# Fitting a helical minibinder to a DUF3575 protein

The starting design is a 76-residue minibinder with two helices, set against a DUF3575 domain-containing protein from Bacteroidota. Every structure here is a model, and every verdict on binding is a prediction drawn from it, not a measurement.

Target: MKTSIFIILLAASTMLGVAQETTPVYKNEVRLNFIQLFRNTFQVDYERAITEKSSLVISGGLIYKKTDNLDVLGGVGEVQYRINRIYISKNEKNERKLTVYAGPFTKFKYHEDEYNHFVWVTQGNYVPSLKTDYYSTLSVGGLVGLKFSLLKYIFIDMNFGGCVKFSETNAGRSENIFQDSYSGIAPAGNISFGVKF

Starting binder: DDEKIIKAVIKLLKAFVKALKKQIKRLKKQLEREDDDDDDDSEDRKEETKKIIAMFKIMIKIIKAVIKDIKELIDD

Co-folded model of the target and the binder:
């Protein structure tokens, strides 16, 4: 009865228009990682304030793609530690909250690509054979970013930085920094939308 | 002093937009090379490249909108 149920309840509460006459301190945050959707990944981030200036982010995601010739299934886990500086521009009509942060991150990604390829048999016939390629990637690096209030409980979170990727695969190596078979120095970046509670 | 931080954030976001535009140019050149390669695997690569270009274009739009909103913090 934890983060997922709490996200739904929080969203429902804001939609029902619950009036708040106090200014509570929000220590928790849940985000949907919008950019990872283009990478066949549904990733949710949870952030918890540790001190006034620091927070911990724990993320999990599901990698899924299915086409006629390719099935992809996998997962991703990520941890970030953030050092935050909060800026709030206060005027009588509009309170906008800007948080700037920096910190290290580590990310592990694993998926299997299952596809058919044809195997030659001695009678001059081809027979389809299932082949599975695996991809395992560990990323370690640093991010700088910001959070900006869109509404009282809703915000956008954006970060960018760099990392070192360590990839293991039974498929061929790639020089393309956007492919999962790449190892080396790579950029990192995310855009997420979230709610505070 | 906070105005200096906000201005630095805006500069950083503008630099990131420039970097994304540069990567879009690189990916568009890669897409042209894949058009010259007429095999079935090139169609899959073209689809992936187009998806990444679309992703970067959307990121640029979002970042520009955020820059506009952040400027309002200092333009009162």
């Amino acid at each position: 009865m934890k983060t997922s149920i709490f996200i739904i309840l929080l969203a429902a509460s804001t939609m029902l228009g619950v009036a708040q006459e106090t200014t509570p301190v929000y220590k928790n945050e849940v985000r949907l990682n919008f950019i990872q959707l283009f990478r066949n990944t549904f990733q949710v981030d949870y952030e918890r304030a540790i001190t006034e200036k620091s927070s911990l982010v724990i993320s999990g995601g599901l990698i899924y793609k299915k086409t006629d010739n390719l099935d992809v299934l996998g997962g991703v886990g990520e941890v970030q530690y953030r050092i935050n500086r909060i800026y709030i521009s206060k005027n009588e009509k509009n309170e906008r909250k800007l948080t700037v942060y920096a910190g290290p991150f580590t990310k592990f990604k694993y998926h299997e690509d299952e596809y058919n390829h044809f195997v030659w048999v001695t009678q001059g016939n081809y027979v389809p054979s299932l082949k599975t390629d695996y991809y395992s990637t560990l990323s370690v690096g640093g991010l700088v970013g910001l959070k900006f209030s869109l509404l009282k409980y809703i915000f956008i979170d954006m970060n960018f930085g760099g990392c070192v990727k360590f990839s293991e695969t039974n498929a061929g190596r790639s020089e393309n920094i956007f492919q999962d078979s790449y190892s080396g120095i790579a950029p990192a970046g995310n855009i997420s939308f979230g709610v505070k509670f | 002093d906070d105005e200096k931080i906000i201005k630095a954030v805006i500069k950083l976001l503008k630099a990131f937009v420039k970097a994304l535009k540069k990567q879009i140019k690189r990916l568009k050149k890669q897409l042209e090379r894949e058009d010259d390669d007429d095999d079935d695997d090139s169609e899959d690569r073209k689809e992936e490249t187009k998806k990444i270009i679309a992703m970067f274009k959307i990121m640029i739009k979002i970042i520009k909108a955020v820059i506009k909103d952040i400027k309002e913090l200092i333009d009162d």

The binder's second helix makes most of the contact. Its M55, I58, M59 and I62 cover a hydrophobic patch formed by target F34, I35, F38 and I191. Farther along, its V66, I70 and L73 meet target strand residues including I156, F148 and L98. The first helix lays L12, L13 and F16 against target L146 and F160.

## The patch around target F34

The first design combines M55->L and I62->Y. After these edits, the binder is predicted to bind far more loosely, and no reliable pose emerges. Binder M55 originally rests on target I35 and F38, and I62 on target F34 and I191. A branched leucine or a bulky, polar-tipped tyrosine may fit this patch poorly, but either edit could be responsible.

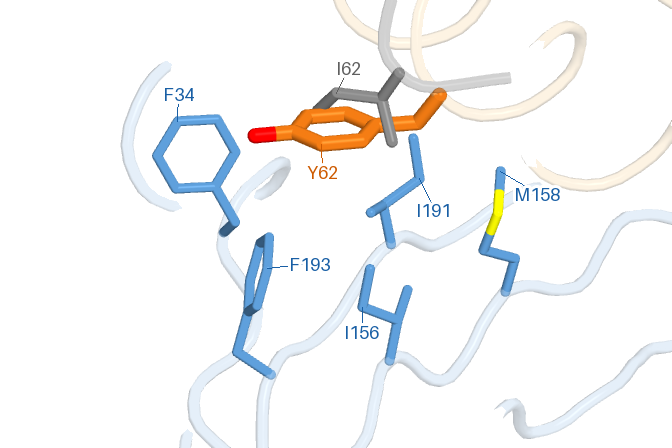
I62->Y near target F34 and I191, with the old side chain gray, the new one orange and target residues blue. These views use one predicted model apiece and draw its polar contacts as dashes; a bond that most other predictions lack is treated as absent in the text.

With K51->A and I62->L, the binder is expected to bind less tightly, again without a trustworthy pose. Alanine cannot make the lysine's hydrogen bond to target N40, and leucine changes the shape offered to target F34 and I191. The starting design remains the running best.

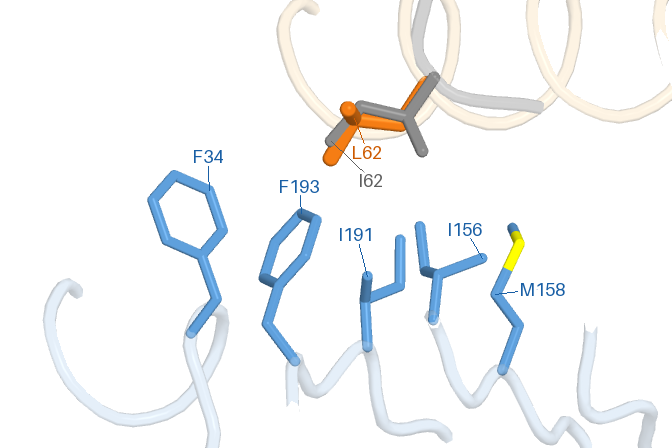
I62->L beside target F34, M158 and I191.

## The edges of the interface

When R26->F is modeled, the complex is essentially unaffected. The arginine only grazes target I177, and the phenylalanine finds no lasting partner, so the edit is dropped.

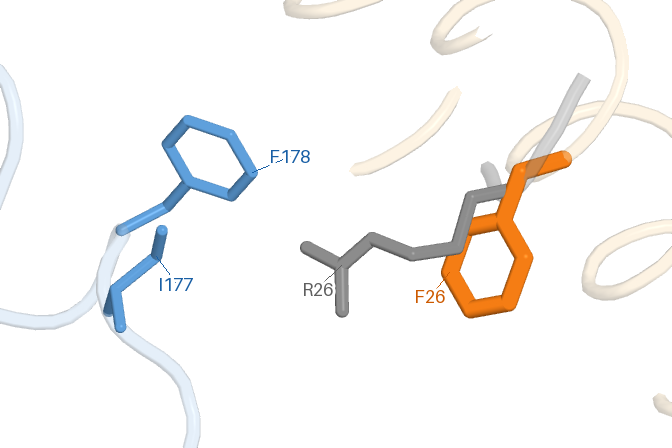
R26->F near target I177 and F178.

After E72->T and L73->I, the binder is predicted to bind as before. Position 72 gives up a faint contact with target R96. Position 73 keeps target S89 and R96, trades L98 for F148, and adds a backbone hydrogen bond to N91. Neither edit is kept.

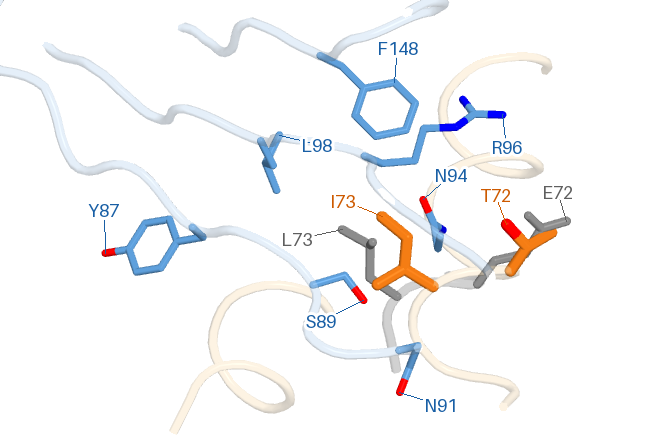
L73->I and E72->T near target S89, R96, L98 and F148.

With D44->F and L73->F, the binder is expected to bind more tightly, and this becomes the running best. Binder F44 reaches target N69, where the aspartate has no stable contact. Binder F73 keeps the leucine's partners and adds target Y87, I88 and F148, while binder I6 settles against target L98. A broad ring plausibly covers these strands better, though the two edits share the credit.

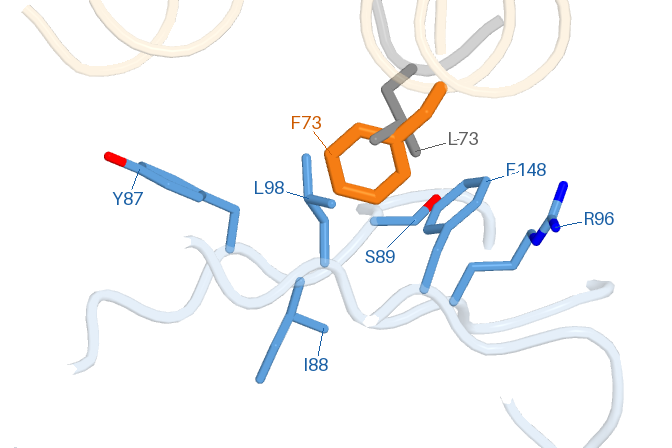
L73->F among target Y87, I88, R96, L98 and F148.

When I5->A is modeled, the complex is stabilized, and the edit carries forward. The isoleucine leans on target R85, whereas the alanine just brushes target Y87, and binder L13 loses its contact with target F160. The contacts do not explain the gain; perhaps a small side chain lets the helix sit more comfortably.

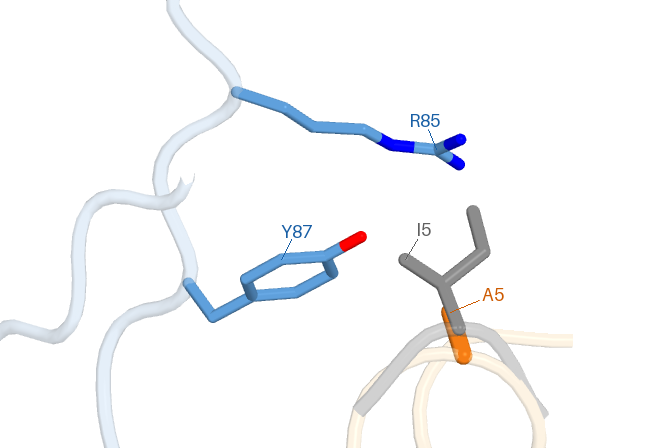
I5->A beside target R85 and Y87.

## Along the second helix

After V66->W and D69->T, the binder is predicted to bind much more loosely, with no dependable pose. In the running best, V66 nestles against target I156 and M158, and D69 lies on target F148. Tryptophan may be too large for the valine's place, although the threonine could also contribute.

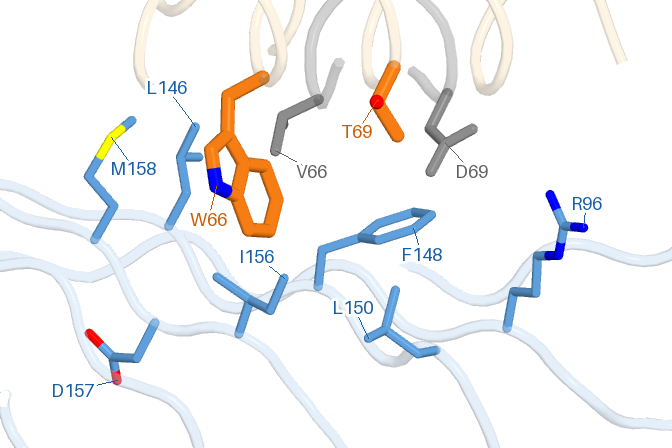
V66->W and D69->T near target R96, F148, I156 and M158.

With A8->K, K51->R and D76->E, the binder is expected to bind more tightly, and all three join the running best. The old K51 bonds to target N40 but sits near the like charge of target K65. Arginine instead lies on target F38 and hydrogen bonds to the backbone of L37 and F38, a good use of its several donors. Binder K8 has no regular partner, and E76 only skims target S89, K90, N91 and R96. The arginine is a plausible source of the gain, but it is not tested alone.

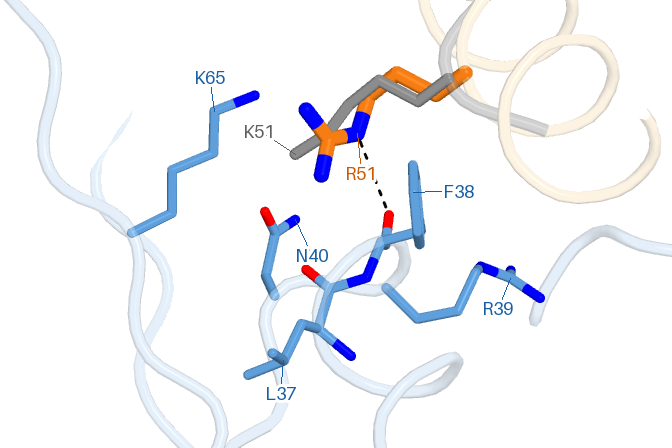
K51->R near target L37, F38, N40 and K65.

When L27->K, M55->F and I70->V are modeled, the complex is strongly destabilized and the pose becomes uncertain. A rigid ring replaces the flexible methionine on target I35 and F38, valine shortens the side chain facing target L98 and F148, and position 27 gains a charge. Any of these could do the damage.

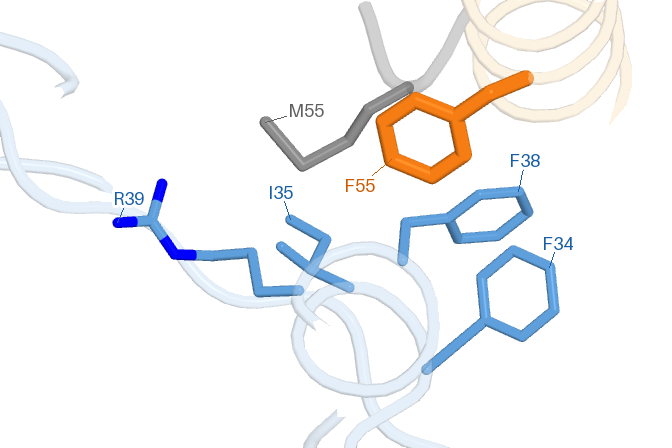
M55->F near target F34, I35, F38 and R39.

## The first helix and the strands near target F148

After A19->F and I74->K, the binder is predicted to bind tighter, giving a new running best. Binder F19 reaches target P187, which the alanine does not, and aromatic rings generally pack well on proline. Position 74 stays clear of the target before and after. Elsewhere, binder I52 gains contact with target R39, while binder E48 nears the like charge of target D180. The ring looks the likelier contributor, though the edits are not separated.

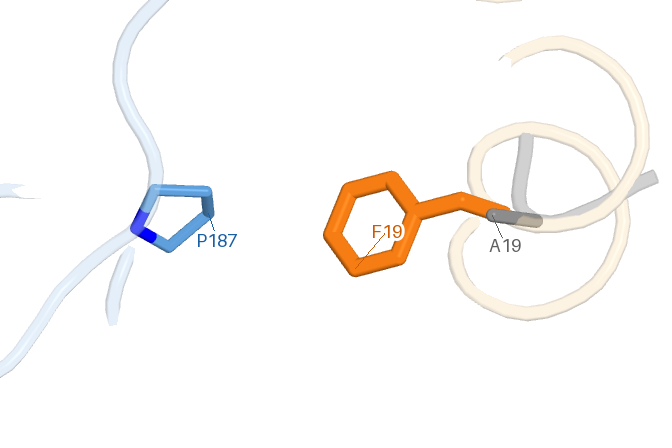
A19->F beside target P187.

With F16->I, E43->D and D69->E, the binder is expected to bind just as tightly, and the running best stands. Isoleucine still meets target F160, and position 43 remains unengaged. Glutamate preserves the aspartate's salt bridge to target R96 and its contact with F148.

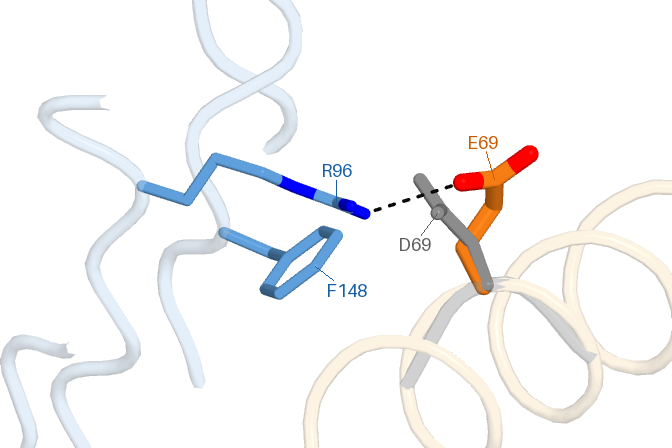
D69->E near target R96 and F148, with the old binder laid onto the new pose.

When E3->D is modeled, the complex is about as stable as before. Neither acid holds on to the target, and the edit is left behind.

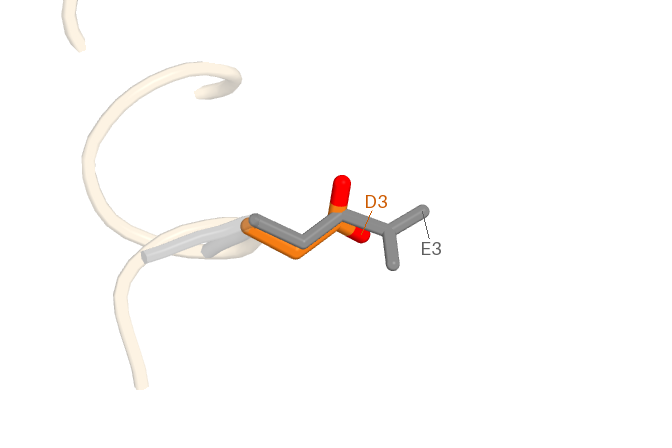
E3->D, with no target residue close enough to draw.

After I58->S and I70->L, the binder is predicted to bind much as it did, and neither edit stays. Serine loses target F34 but keeps F38, which binder A54 now also touches, perhaps in compensation. Leucine meets target L98 and F148 just as isoleucine does.

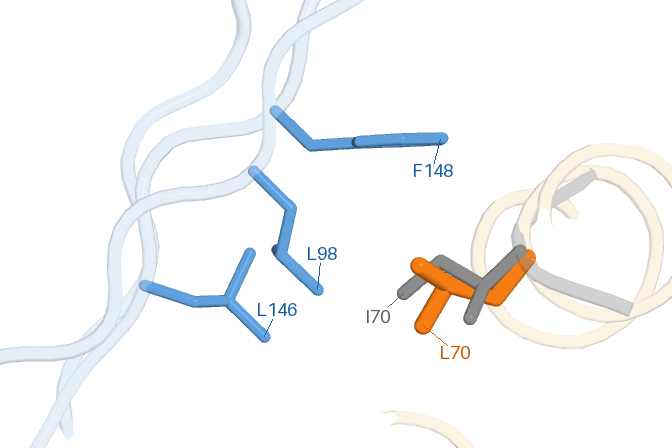
I70->L near target L98, L146 and F148.

## Target loops and the neighboring strands

With V9->N, D40->E and I52->Y, the binder is expected to bind far less tightly. Tyrosine keeps the isoleucine's contacts with target R39 and F178 and adds hydrogen bonds to both. However, binder E40 loses the aspartate's bond to target H117, and two salt bridges vanish: binder E48 to target R39, and binder E76 to target R96. Binder N9 also presses a polar group against hydrophobic target V100, which the valine only grazes. These costs may outweigh the new bonds.

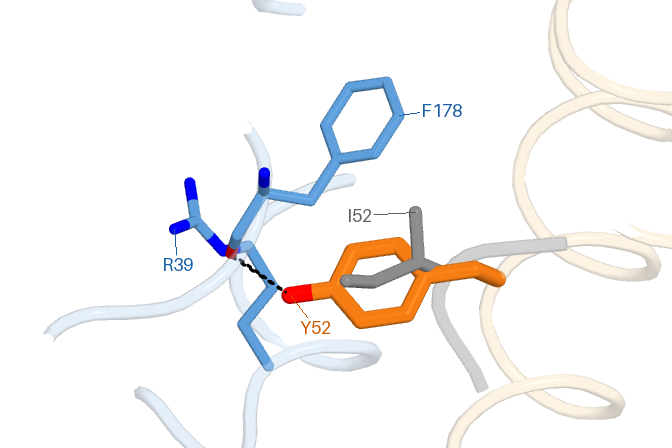
I52->Y beside target R39 and F178.

When E43->D and V66->F are modeled, the complex is destabilized. Position 43 still has no partner. Binder F66 adds target L146 and F148 to the valine's contacts, but binder D69 loses target R96 and F148, and binder L13 loses target M158. A few new contacts form near the target's loops, yet the ring seems to crowd its neighbors, which would also fit the tryptophan result.

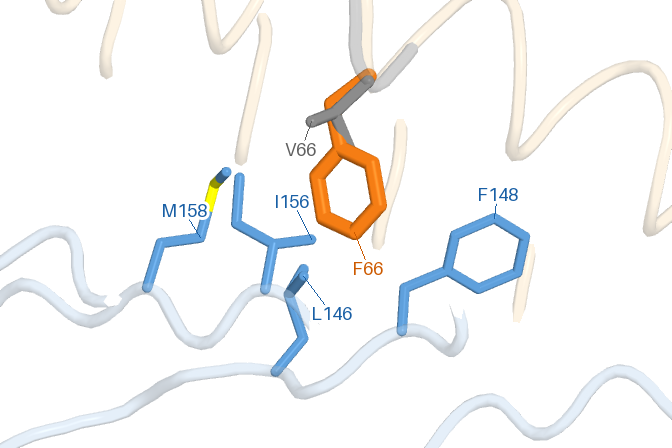
V66->F among target L146, F148, I156 and M158.

After A5->I and L27->F, the binder is predicted to bind more loosely. Binder I5 touches target I88, where alanine has no lasting contact. Binder F27 keeps the leucine's contact with target F178 and adds N176, while binder I52 loses target R39. Since trimming position 5 helps on its own, restoring its bulk is a reasonable suspect.

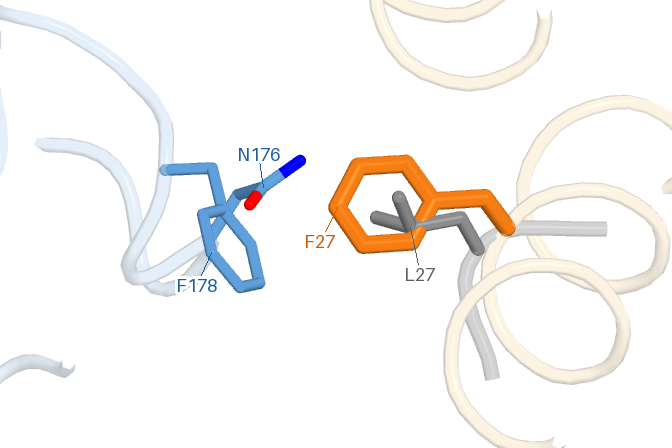
L27->F beside target N176 and F178.

With R51->Q, D69->E and I70->L, the binder is expected to bind about as tightly, so the running best holds. Glutamine exchanges the arginine's backbone bonds for hydrogen bonds to target R39 and N40, suggesting that position 51 need not be charged. The other two positions keep their partners.

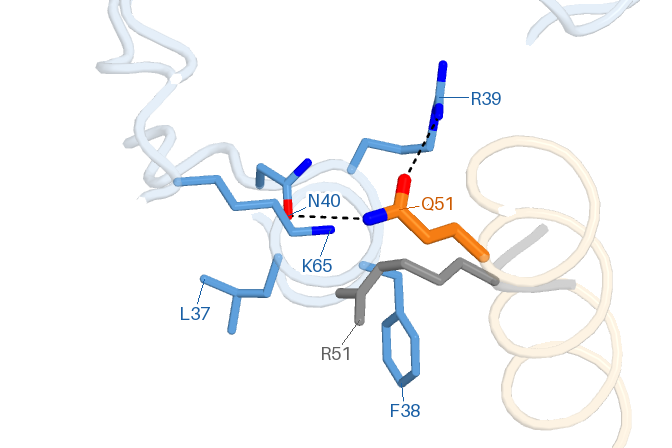
R51->Q near target L37, F38, R39 and N40.

When A5->I and I52->F are modeled, the complex is destabilized. Binder I5 now lies on target R85 and Y87, and F52 meets target R39 and F178 as isoleucine does. Binder L27 loses target F178, and binder E48 trades its salt bridge with target R39 for a hydrogen bond to Q179. That bridge also breaks in the tyrosine design, so a ring at 52 may disturb it, though position 5 could explain the decline.

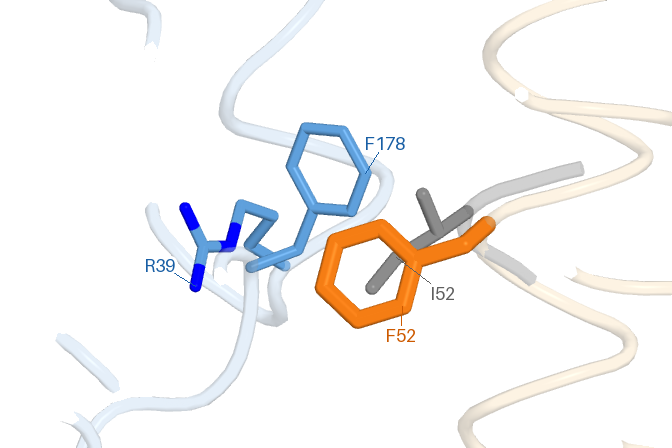
I52->F beside target R39 and F178.

## What this target wants

The best design overall carries I5->A, A8->K, A19->F, D44->F, K51->R, L73->F, I74->K and D76->E. It is predicted to bind far more tightly than the start, with a confidently modeled interface.

Final binder: DDEKAIKKVIKLLKAFVKFLKKQIKRLKKQLEREDDDDDDDSEFRKEETKRIIAMFKIMIKIIKAVIKDIKEFKDE

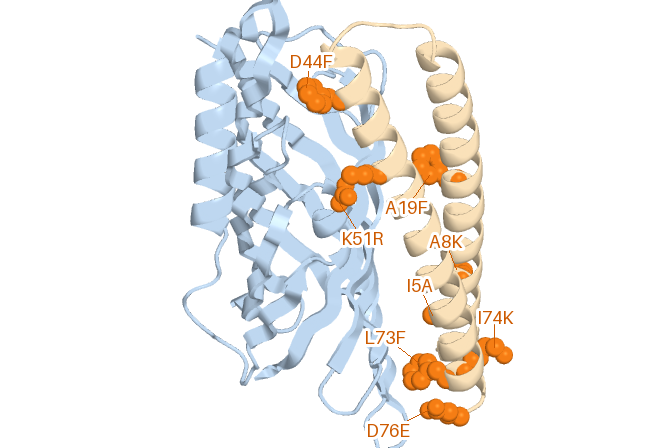
The final complex, with the target pale blue, the binder pale orange and side chains that differ from the start as orange spheres.

The predictions favor a nonaromatic hydrophobic core on the binder's second helix: M55, M59 and I62 over target F34, I35, F38 and I191, V66 against target I156 and M158, and isoleucine or leucine at 70. Phenylalanines suit the margins, with binder F19 on target P187, F44 on target L70 and Y115, and F73 across target I88, R96, L98 and F148.

The favored polar anchors are an acid at binder 69 for target R96, arginine or glutamine at 51 near target L37 to N40, and binder D40 and E48 for target H117 and R39. Binder position 5 does best small. Rings at binder 52, 55, 62 and 66 appear only in designs predicted to bind more weakly, always alongside other edits, so they are best avoided even where they add contacts.